# A nanobody against a YlbF family regulator

The target was a YlbF family regulator from Methanothermobacter, possibly a single domain of it.

Target sequence: MVIDPRFYKEQVEELGIEGIEIDPSSEEEALRILREVEDAIRNLKRIRYNLHMDMRLIRREYLEKMRDPDIRGDVKRRRALMDERDNLLGPYEGVDRIIDTLLEQLEEASIFLREYAGLEIASTEEW

Starting nanobody: EVQLVESGGGLVQPGGSLTLSCAASGSISSSDVMAWYRQAPGKKRELVAGIVGGLILKYMDSVKGRFTISRDNAKNSVYLQMNSLRAEDTAVYYCAAREPGRRSFPYWGQGTLVTVSS

The predicted pose of the binder on its target:
């Protein structure tokens, strides 16, 4: 029902983001690299959407388990289910943080590239 | 607050190599932009290279192919590998950092002197 979080991490790694060299030599090259950066952003957001859908399924499943009257009234069993849920979610949350970090870095790169290509007002300090 | 400490400067012959290091401490993340600047006596400070995370943003034209910027996010450190050094590379090298979305660099190290002379 849900995808193993290792496969999400592999999908992120297949994008090759950390190997992208931005460093444009011309406005034409900056626009080409900007398209590559925008494609990476789009793909990361698609992976993140699917990742979040699986996390919601896990949370919903455990919420339903905790509605059982025998569990709801038993602190020890309720705690065990919450621990089990958190252990399952942990690896997904790890990939989510990686995606968030990469998106922040790519957005910074996109701002730089747009300024270089004359699409936005340049920074007041020489870059 | 971010503190930056450069090291690795020194005297080297033309054609030689040096590795500069910048250790960052405080509230710094892999999403912060880090850069190397340099300033020779009587000249304007100029950007040498910049990086965000593992994304190399820019090299100044005269150092392309000779210098390599890299970053170790686990150590909060950034490096500048300088090869094929020339007399014109003589300068004080500064590490700088800024948060994403800022237009200027508020955080600077003290600088490390690189002298290229025979």
């Amino acid at each position: 029902m849900v995808i193993d979080p290792r496969f999400y991490k592999e999908q992120v790694e297949e994008l090759g983001i950390e190997g992208i060299e931005i460093d444009p030599s011309s406005e034409e090259e900056a626009l080409r690299i900007l398209r590559e950066v925008e494609d990476a952003i789009r793909n990361l957001k698609r992976i993140r959407y699917n990742l979040h859908m699986d996390m919601r399924l896990i949370r919903r499943e455990y919420l339903e388990k905790m509605r059982d009257p025998d569990i709801r009234g038993d602190v020890k069993r309720r705690r065990a289910l919450m621990d089990e849920r958190d252990n399952l979610l942990g690896p997904y949350e790890g990939v989510d943080r990686i995606i968030d970090t990469l998106l922040e870095q790519l957005e910074e790169a996109s701002i730089f590239l747009r300024e270089y290509a004359g699409l936005e007002i340049a920074s007041t300090e020489e870059w | 607050e971010v503190q930056l400490v450069e090291s690795g400067g020194g005297l080297v012959q033309p054609g030689g190599s040096l590795t500069l290091s910048c250790a960052a401490s405080g509230s710094i993340s892999s999403s912060d932009v880090m850069a190397w600047y340099r300033q020779a006596p009587g000249k304007k400070r100029e950007l040498v290279a910049g990086i965000v995370g593992g994304l190399i943003l820019k090299y100044m034209d005269s150092v392309k192919g000779r210098f390599t910027i890299s970053r170790d996010n686990a150590k909060n450190s950034v490096y500048l590998q300088m090869n094929s050094l020339r007399a014109e590379d003589t300068a004080v090298y500064y590490c700088a950092a800024r948060e994403p979305g800022r237009r200027s660099f508020p955080y600077w190290g003290q600088g490390t002197l690189v002298t290229v002379s025979s």

The site comprised an acidic target helix from Thr101 to Tyr116, the neighbouring stretch from Ile17 to Ser25, and the tail ending in Trp127. Numbering is sequential along each chain, with no antibody scheme. Nothing was measured: all structures and outcomes were computed predictions.

## The CDR2 backbone and CDR3

The first step made mutant I56L+L57F; predicted binding diminished sharply. Binder Ile56 and Leu57 had formed backbone hydrogen bonds with target Ile22 and Asp23, while Leu57 lay against target Ala109 and Trp127. The mutant had no reliable pose. Altered side-chain shapes may have disturbed the backbone pairing, though neither substitution could be blamed alone.

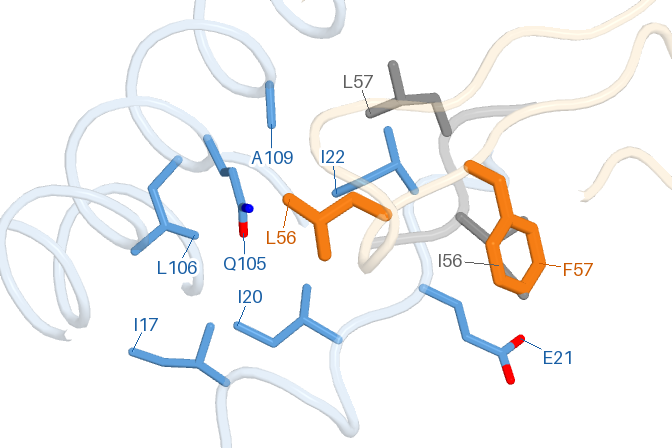
I56L+L57F, with old side chains gray, new ones orange and target residues, including Ile22 and Ala109, blue. The close-ups each come from a single predicted structure, whose polar contacts are dashed; the text goes by what most predictions agree on, which may be fewer bonds.

It seemed that G101R, placed in the starting design, favored predicted binding. This CDR3 position kept its backbone hydrogen bond to target Glu108 and gained a salt bridge to target Glu107, while binder Tyr59 settled against target Asp23. A long, positive side chain probably suited the acidic helix. This became the current lead.

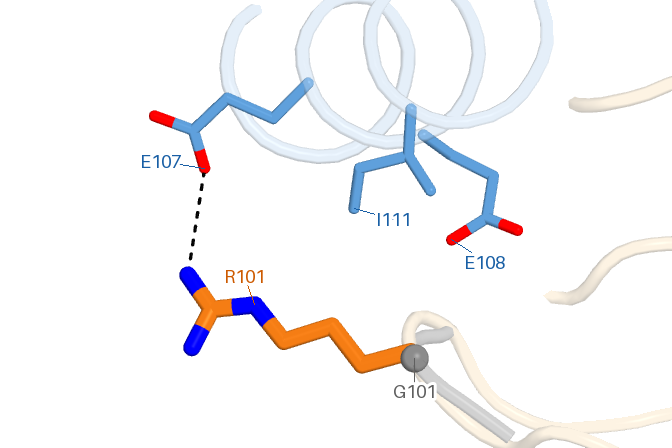
G101R beside target Glu107, Glu108 and Ile111.

If I56A+R98D was introduced, binding was predicted to weaken greatly. Binder Ile56 had paired with the backbone of target Ile20 and Ile22 and touched Glu21; binder Arg98 had formed a salt bridge with target Glu108. No convincing complex remained. Aspartate facing glutamate could repel, and alanine offered less packing surface.

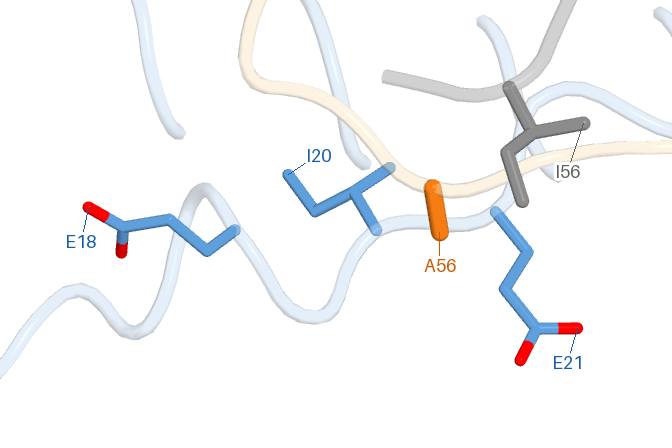
I56A near target Glu18, Ile20 and Glu21.

## The hydrophobic patch and its surroundings

Mutant L55W showed greatly diminished binding in the prediction. In CDR2, Leu55 had nestled among target Ile17, Ile20, Gln105 and Leu106, whereas the tryptophan variant could not be placed with confidence. The larger ring was apparently not accommodated in this version of the binder.

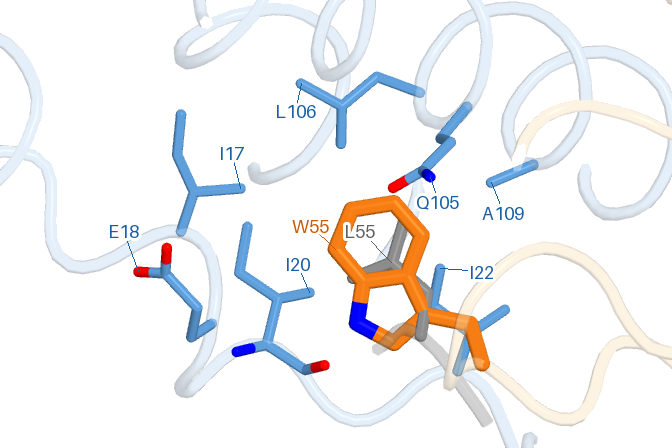
L55W among target Ile17, Ile20, Ile22, Gln105 and Leu106.

V52I+L55G, placed in the current lead, appeared strongly unfavorable to modelled binding. Binder Val52 had rested on target Gln105, next to the hydrophobic patch covered by binder Leu55, and the docking now became uncertain. Glycine would leave that patch bare, while isoleucine might crowd the helix.

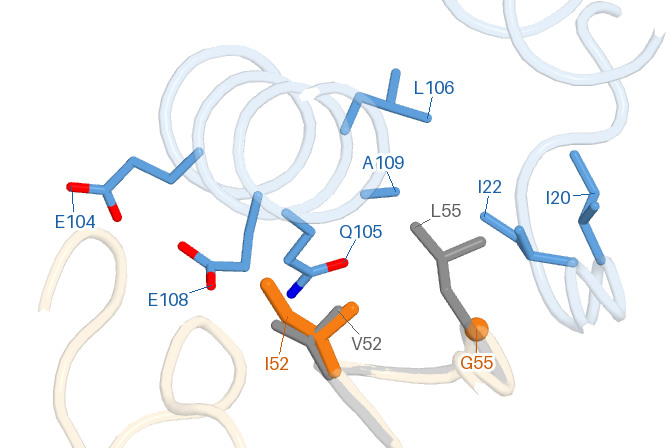
V52I+L55G laid onto the earlier design's pose, near target Ile20, Gln105 and Leu106.

With I56M+R101F introduced, binding was expected to fall steeply. Phenylalanine could not reproduce the salt bridge from binder Arg101 to target Glu107, and flexible methionine may have supported the backbone pairing with target Ile20 and Ile22 less well. No dependable pose emerged to distinguish these explanations.

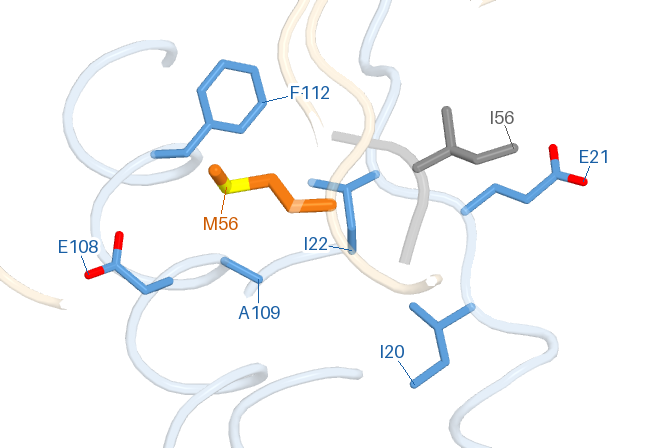
I56M with target Ile20, Glu21 and Ile22.

The next step made mutant L55W+P100H; predicted binding was enhanced. Binder Trp55 retained leucine's contacts with target Ile17, Gln105 and Leu106, reached Ile22 and Leu102, and hydrogen-bonded to the Ile20 backbone. In CDR3, Pro100 had only grazed target Glu108, but His100 lay against Glu104, Glu107 and Glu108, hydrogen-bonding to the latter two.

Binder Leu57 and Lys58 also gained contacts with target Phe112 and Tyr116, respectively, while binder Ile56 lost its backbone bond to target Ile22 and binder Tyr59 its packing on target Asp23. Since L55W alone had fared badly, histidine made the difference, perhaps by anchoring a pose with room for the indole. P100H was not tested alone. Both substitutions entered the current lead.

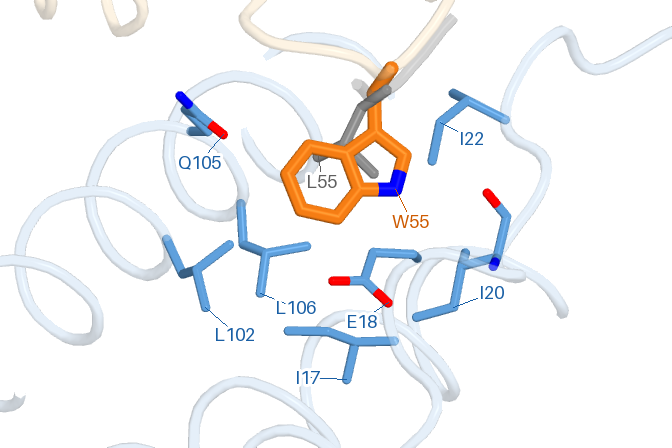
L55W surrounded by target Ile17, Ile20, Ile22, Leu102 and Leu106.

## CDR1 and CDR2 along the helix

It seemed that S30V+Y59R was highly unfavorable to predicted binding. Binder Ser30 had hydrogen-bonded to target Gln105 through both backbone and side chain, and binder Tyr59 to target Asp23 through its backbone. The variant found no trustworthy placement. Valine's lack of a hydroxyl offered one explanation, though the arginine may also have contributed.

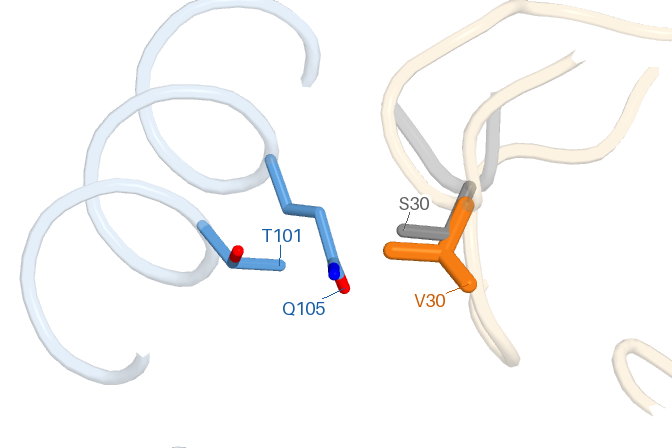
S30V beside target Thr101 and Gln105.

If S31Q was introduced, modelled binding weakened severely. Binder Ser31 had sat against target Glu104 and hydrogen-bonded to it, and this substitution alone left the complex poorly defined. Glutamine can also form hydrogen bonds, so its length was the likelier problem.

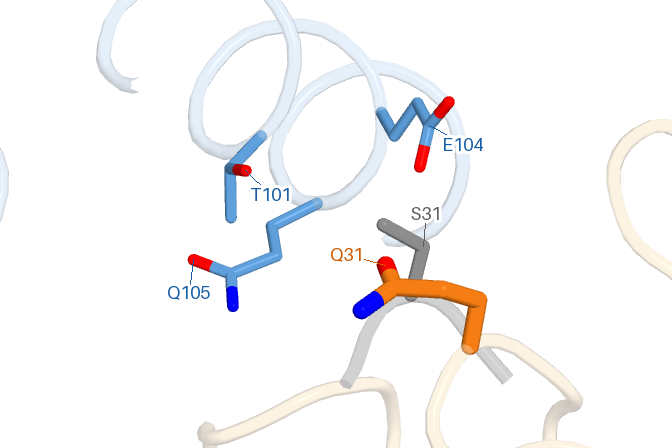
S31Q near target Thr101, Glu104 and Gln105.

Mutant V52I had much diminished predicted binding. Binder Val52 had fitted against target Gln105 and Glu108; with isoleucine, no reliable pose was found. That one extra methylene mattered so much suggested a tight fit against the helix.

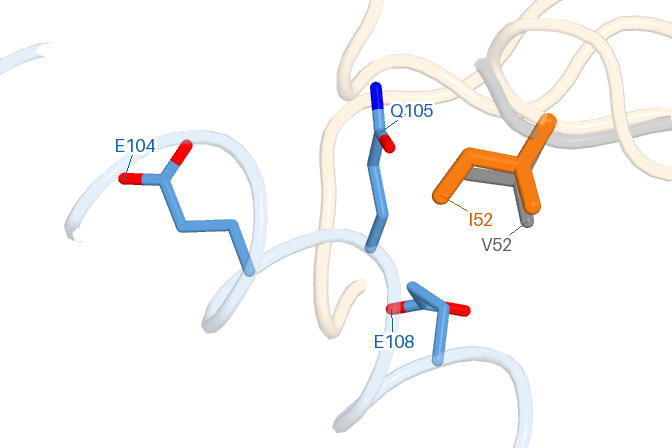
V52I facing target Glu104, Gln105 and Glu108.

In the current lead, S31T+R98A looked very unfavorable to computed binding. Alanine removed the charge that had paired binder Arg98 with target Glu108, and threonine added a methyl where binder Ser31 had met target Glu104. Either could have accounted for the uncertain docking.

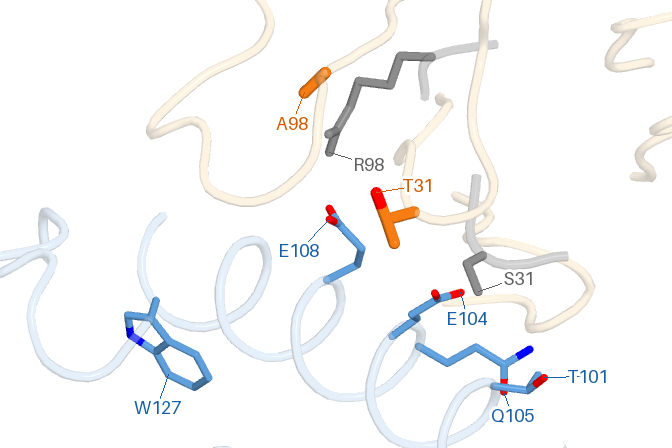
S31T+R98A with target Glu104, Glu108 and Trp127.

## CDR2, CDR3 and the target's C-terminal region

When L57M+R103N was introduced, expected binding dropped sharply. Binder Leu57 had contacted target Ala109, Phe112 and Trp127. Binder Arg103 had formed a salt bridge with target Glu115, bonded to the Ile121 backbone and touched Ser123. No clear pose survived, plausibly because asparagine lacked arginine's charge and reach, or methionine lacked leucine's shape.

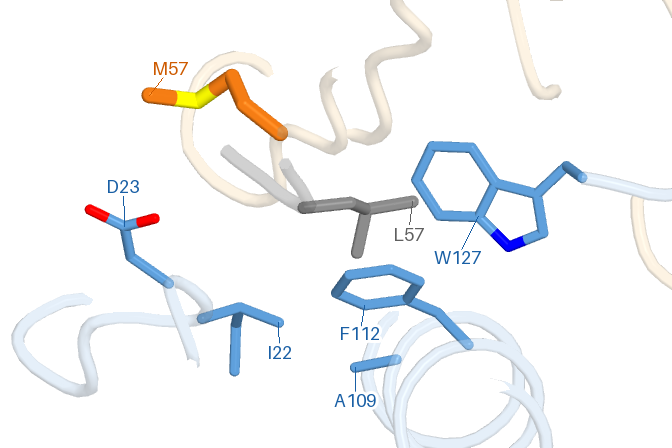
L57M among target Ala109, Phe112 and Trp127.

Next came mutant G53E+Y59F; predicted binding diminished greatly. Binder Gly53 had just brushed target Gln105, and binder Tyr59 had bonded to target Asp23 through its backbone. The variant's placement was doubtful. Glutamate would bring bulk and negative charge toward an acidic helix, although a role for the lost tyrosine hydroxyl could not be excluded.

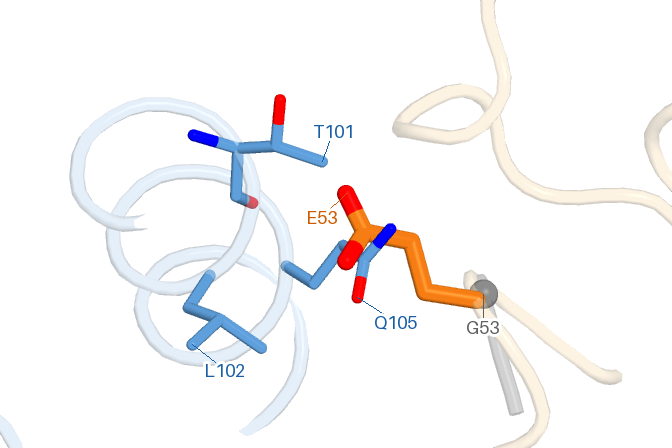
G53E laid onto the earlier design's pose, near target Thr101, Leu102 and Gln105.

R103Y, placed alone in the current lead, seemed strongly unfavorable to modelled binding. Arginine's contacts with target Glu115, Ile121 and Ser123 gave way to an ill-defined complex. As with asparagine, a neutral side chain was probably a poor replacement beside this acidic region.

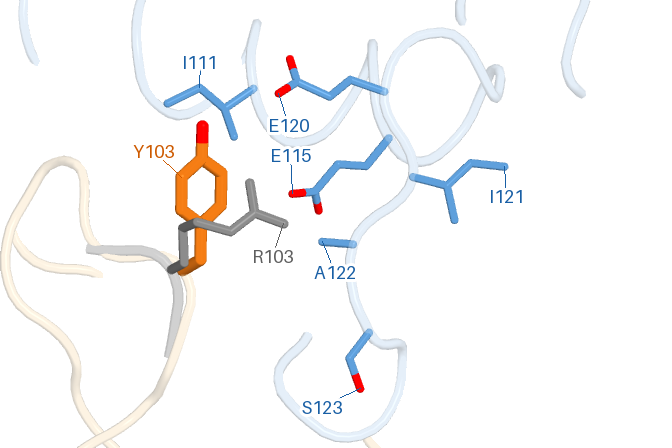
R103Y near target Glu115, Ile121 and Ser123.

If G50I+I56V was introduced, binding was predicted to improve. In CDR2, Gly50 had grazed target Trp127, whereas Ile50 made no persistent target contact. Binder Val56, like the isoleucine before it, only brushed target Ile22 and Asp23. Binder Val33, Leu57 and Phe105 all lost their packing against target Trp127. The contacts did not explain the gain, and neither substitution was isolated. Both were carried into the current lead.

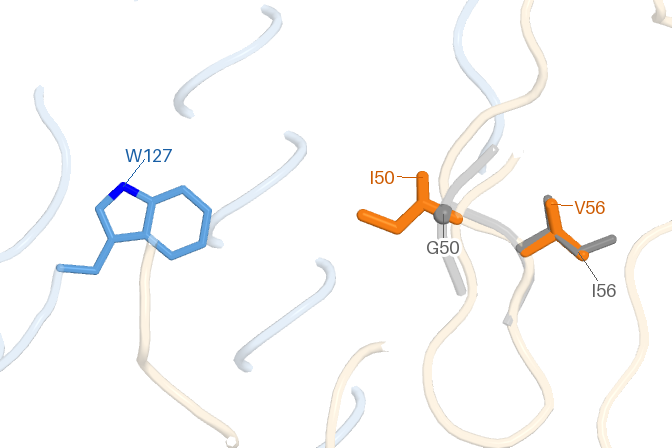
G50I+I56V with target Trp127.

Mutant H100V+R101S showed far weaker predicted binding. Binder His100 had touched target Glu104, Glu107 and Glu108, hydrogen-bonding to the last; valine merely rested on Glu108. Binder Ser101 kept the backbone bond to target Glu108 but lost arginine's salt bridge to Glu107. Binder Ser30, Ser31 and Lys58 also lost interactions with target Gln105, Glu104 and Pro24, respectively, suggesting that this CDR3 pair had steadied the wider interface.

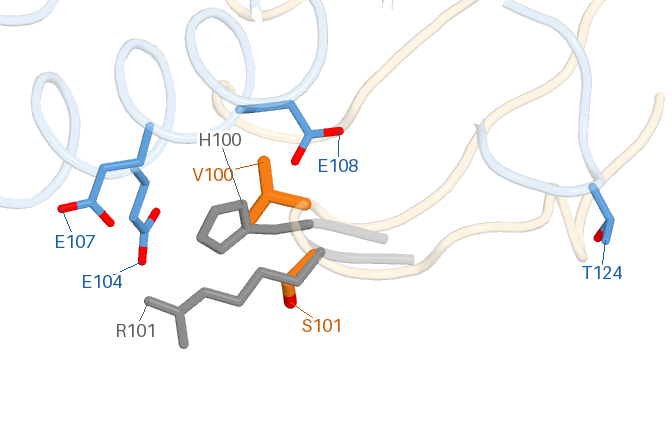
H100V+R101S beside target Glu104, Glu107 and Glu108.

## The whole interface

The best design carried G50I+L55W+I56V+P100H+G101R. Its modelled interface was confident, and it was predicted to bind far better than the starting nanobody.

Final sequence: EVQLVESGGGLVQPGGSLTLSCAASGSISSSDVMAWYRQAPGKKRELVAIIVGGWVLKYMDSVKGRFTISRDNAKNSVYLQMNSLRAEDTAVYYCAAREHRRRSFPYWGQGTLVTVSS

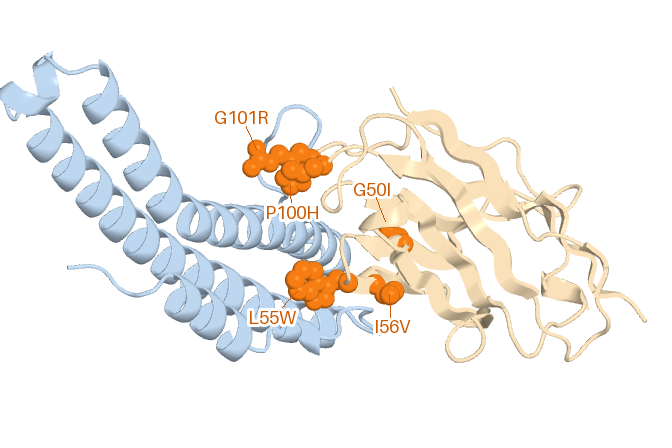
The final complex, with the target pale blue, the binder pale orange and the substituted side chains as orange spheres.

Along the target's Glu104, Glu107 and Glu108, the predictions favored positive charges and hydrogen-bond donors, supplied by binder Arg98, His100 and Arg101. They also favored compact residues close to the helix: binder Ser30 and Ser31 for hydrogen bonds, and Val52 for packing.

On the hydrophobic patch around target Ile17, Ile22 and Leu106, they favored binder Trp55, but only when His100 accompanied it. Binder Leu57 combined aliphatic packing with a backbone bond to target Asp23, which binder Lys58 and Lys64 also engaged through salt bridges. Binder Ile50 and Val56 were favored as a pair, for unclear reasons.

The clearest things to avoid were extra bulk at binder positions 31 and 52 and tyrosine in place of Arg103. Paired substitutions argued, less directly, against stripping CDR3 of its positive charges, removing the side chain at binder position 55, or bringing acidic residues toward the helix.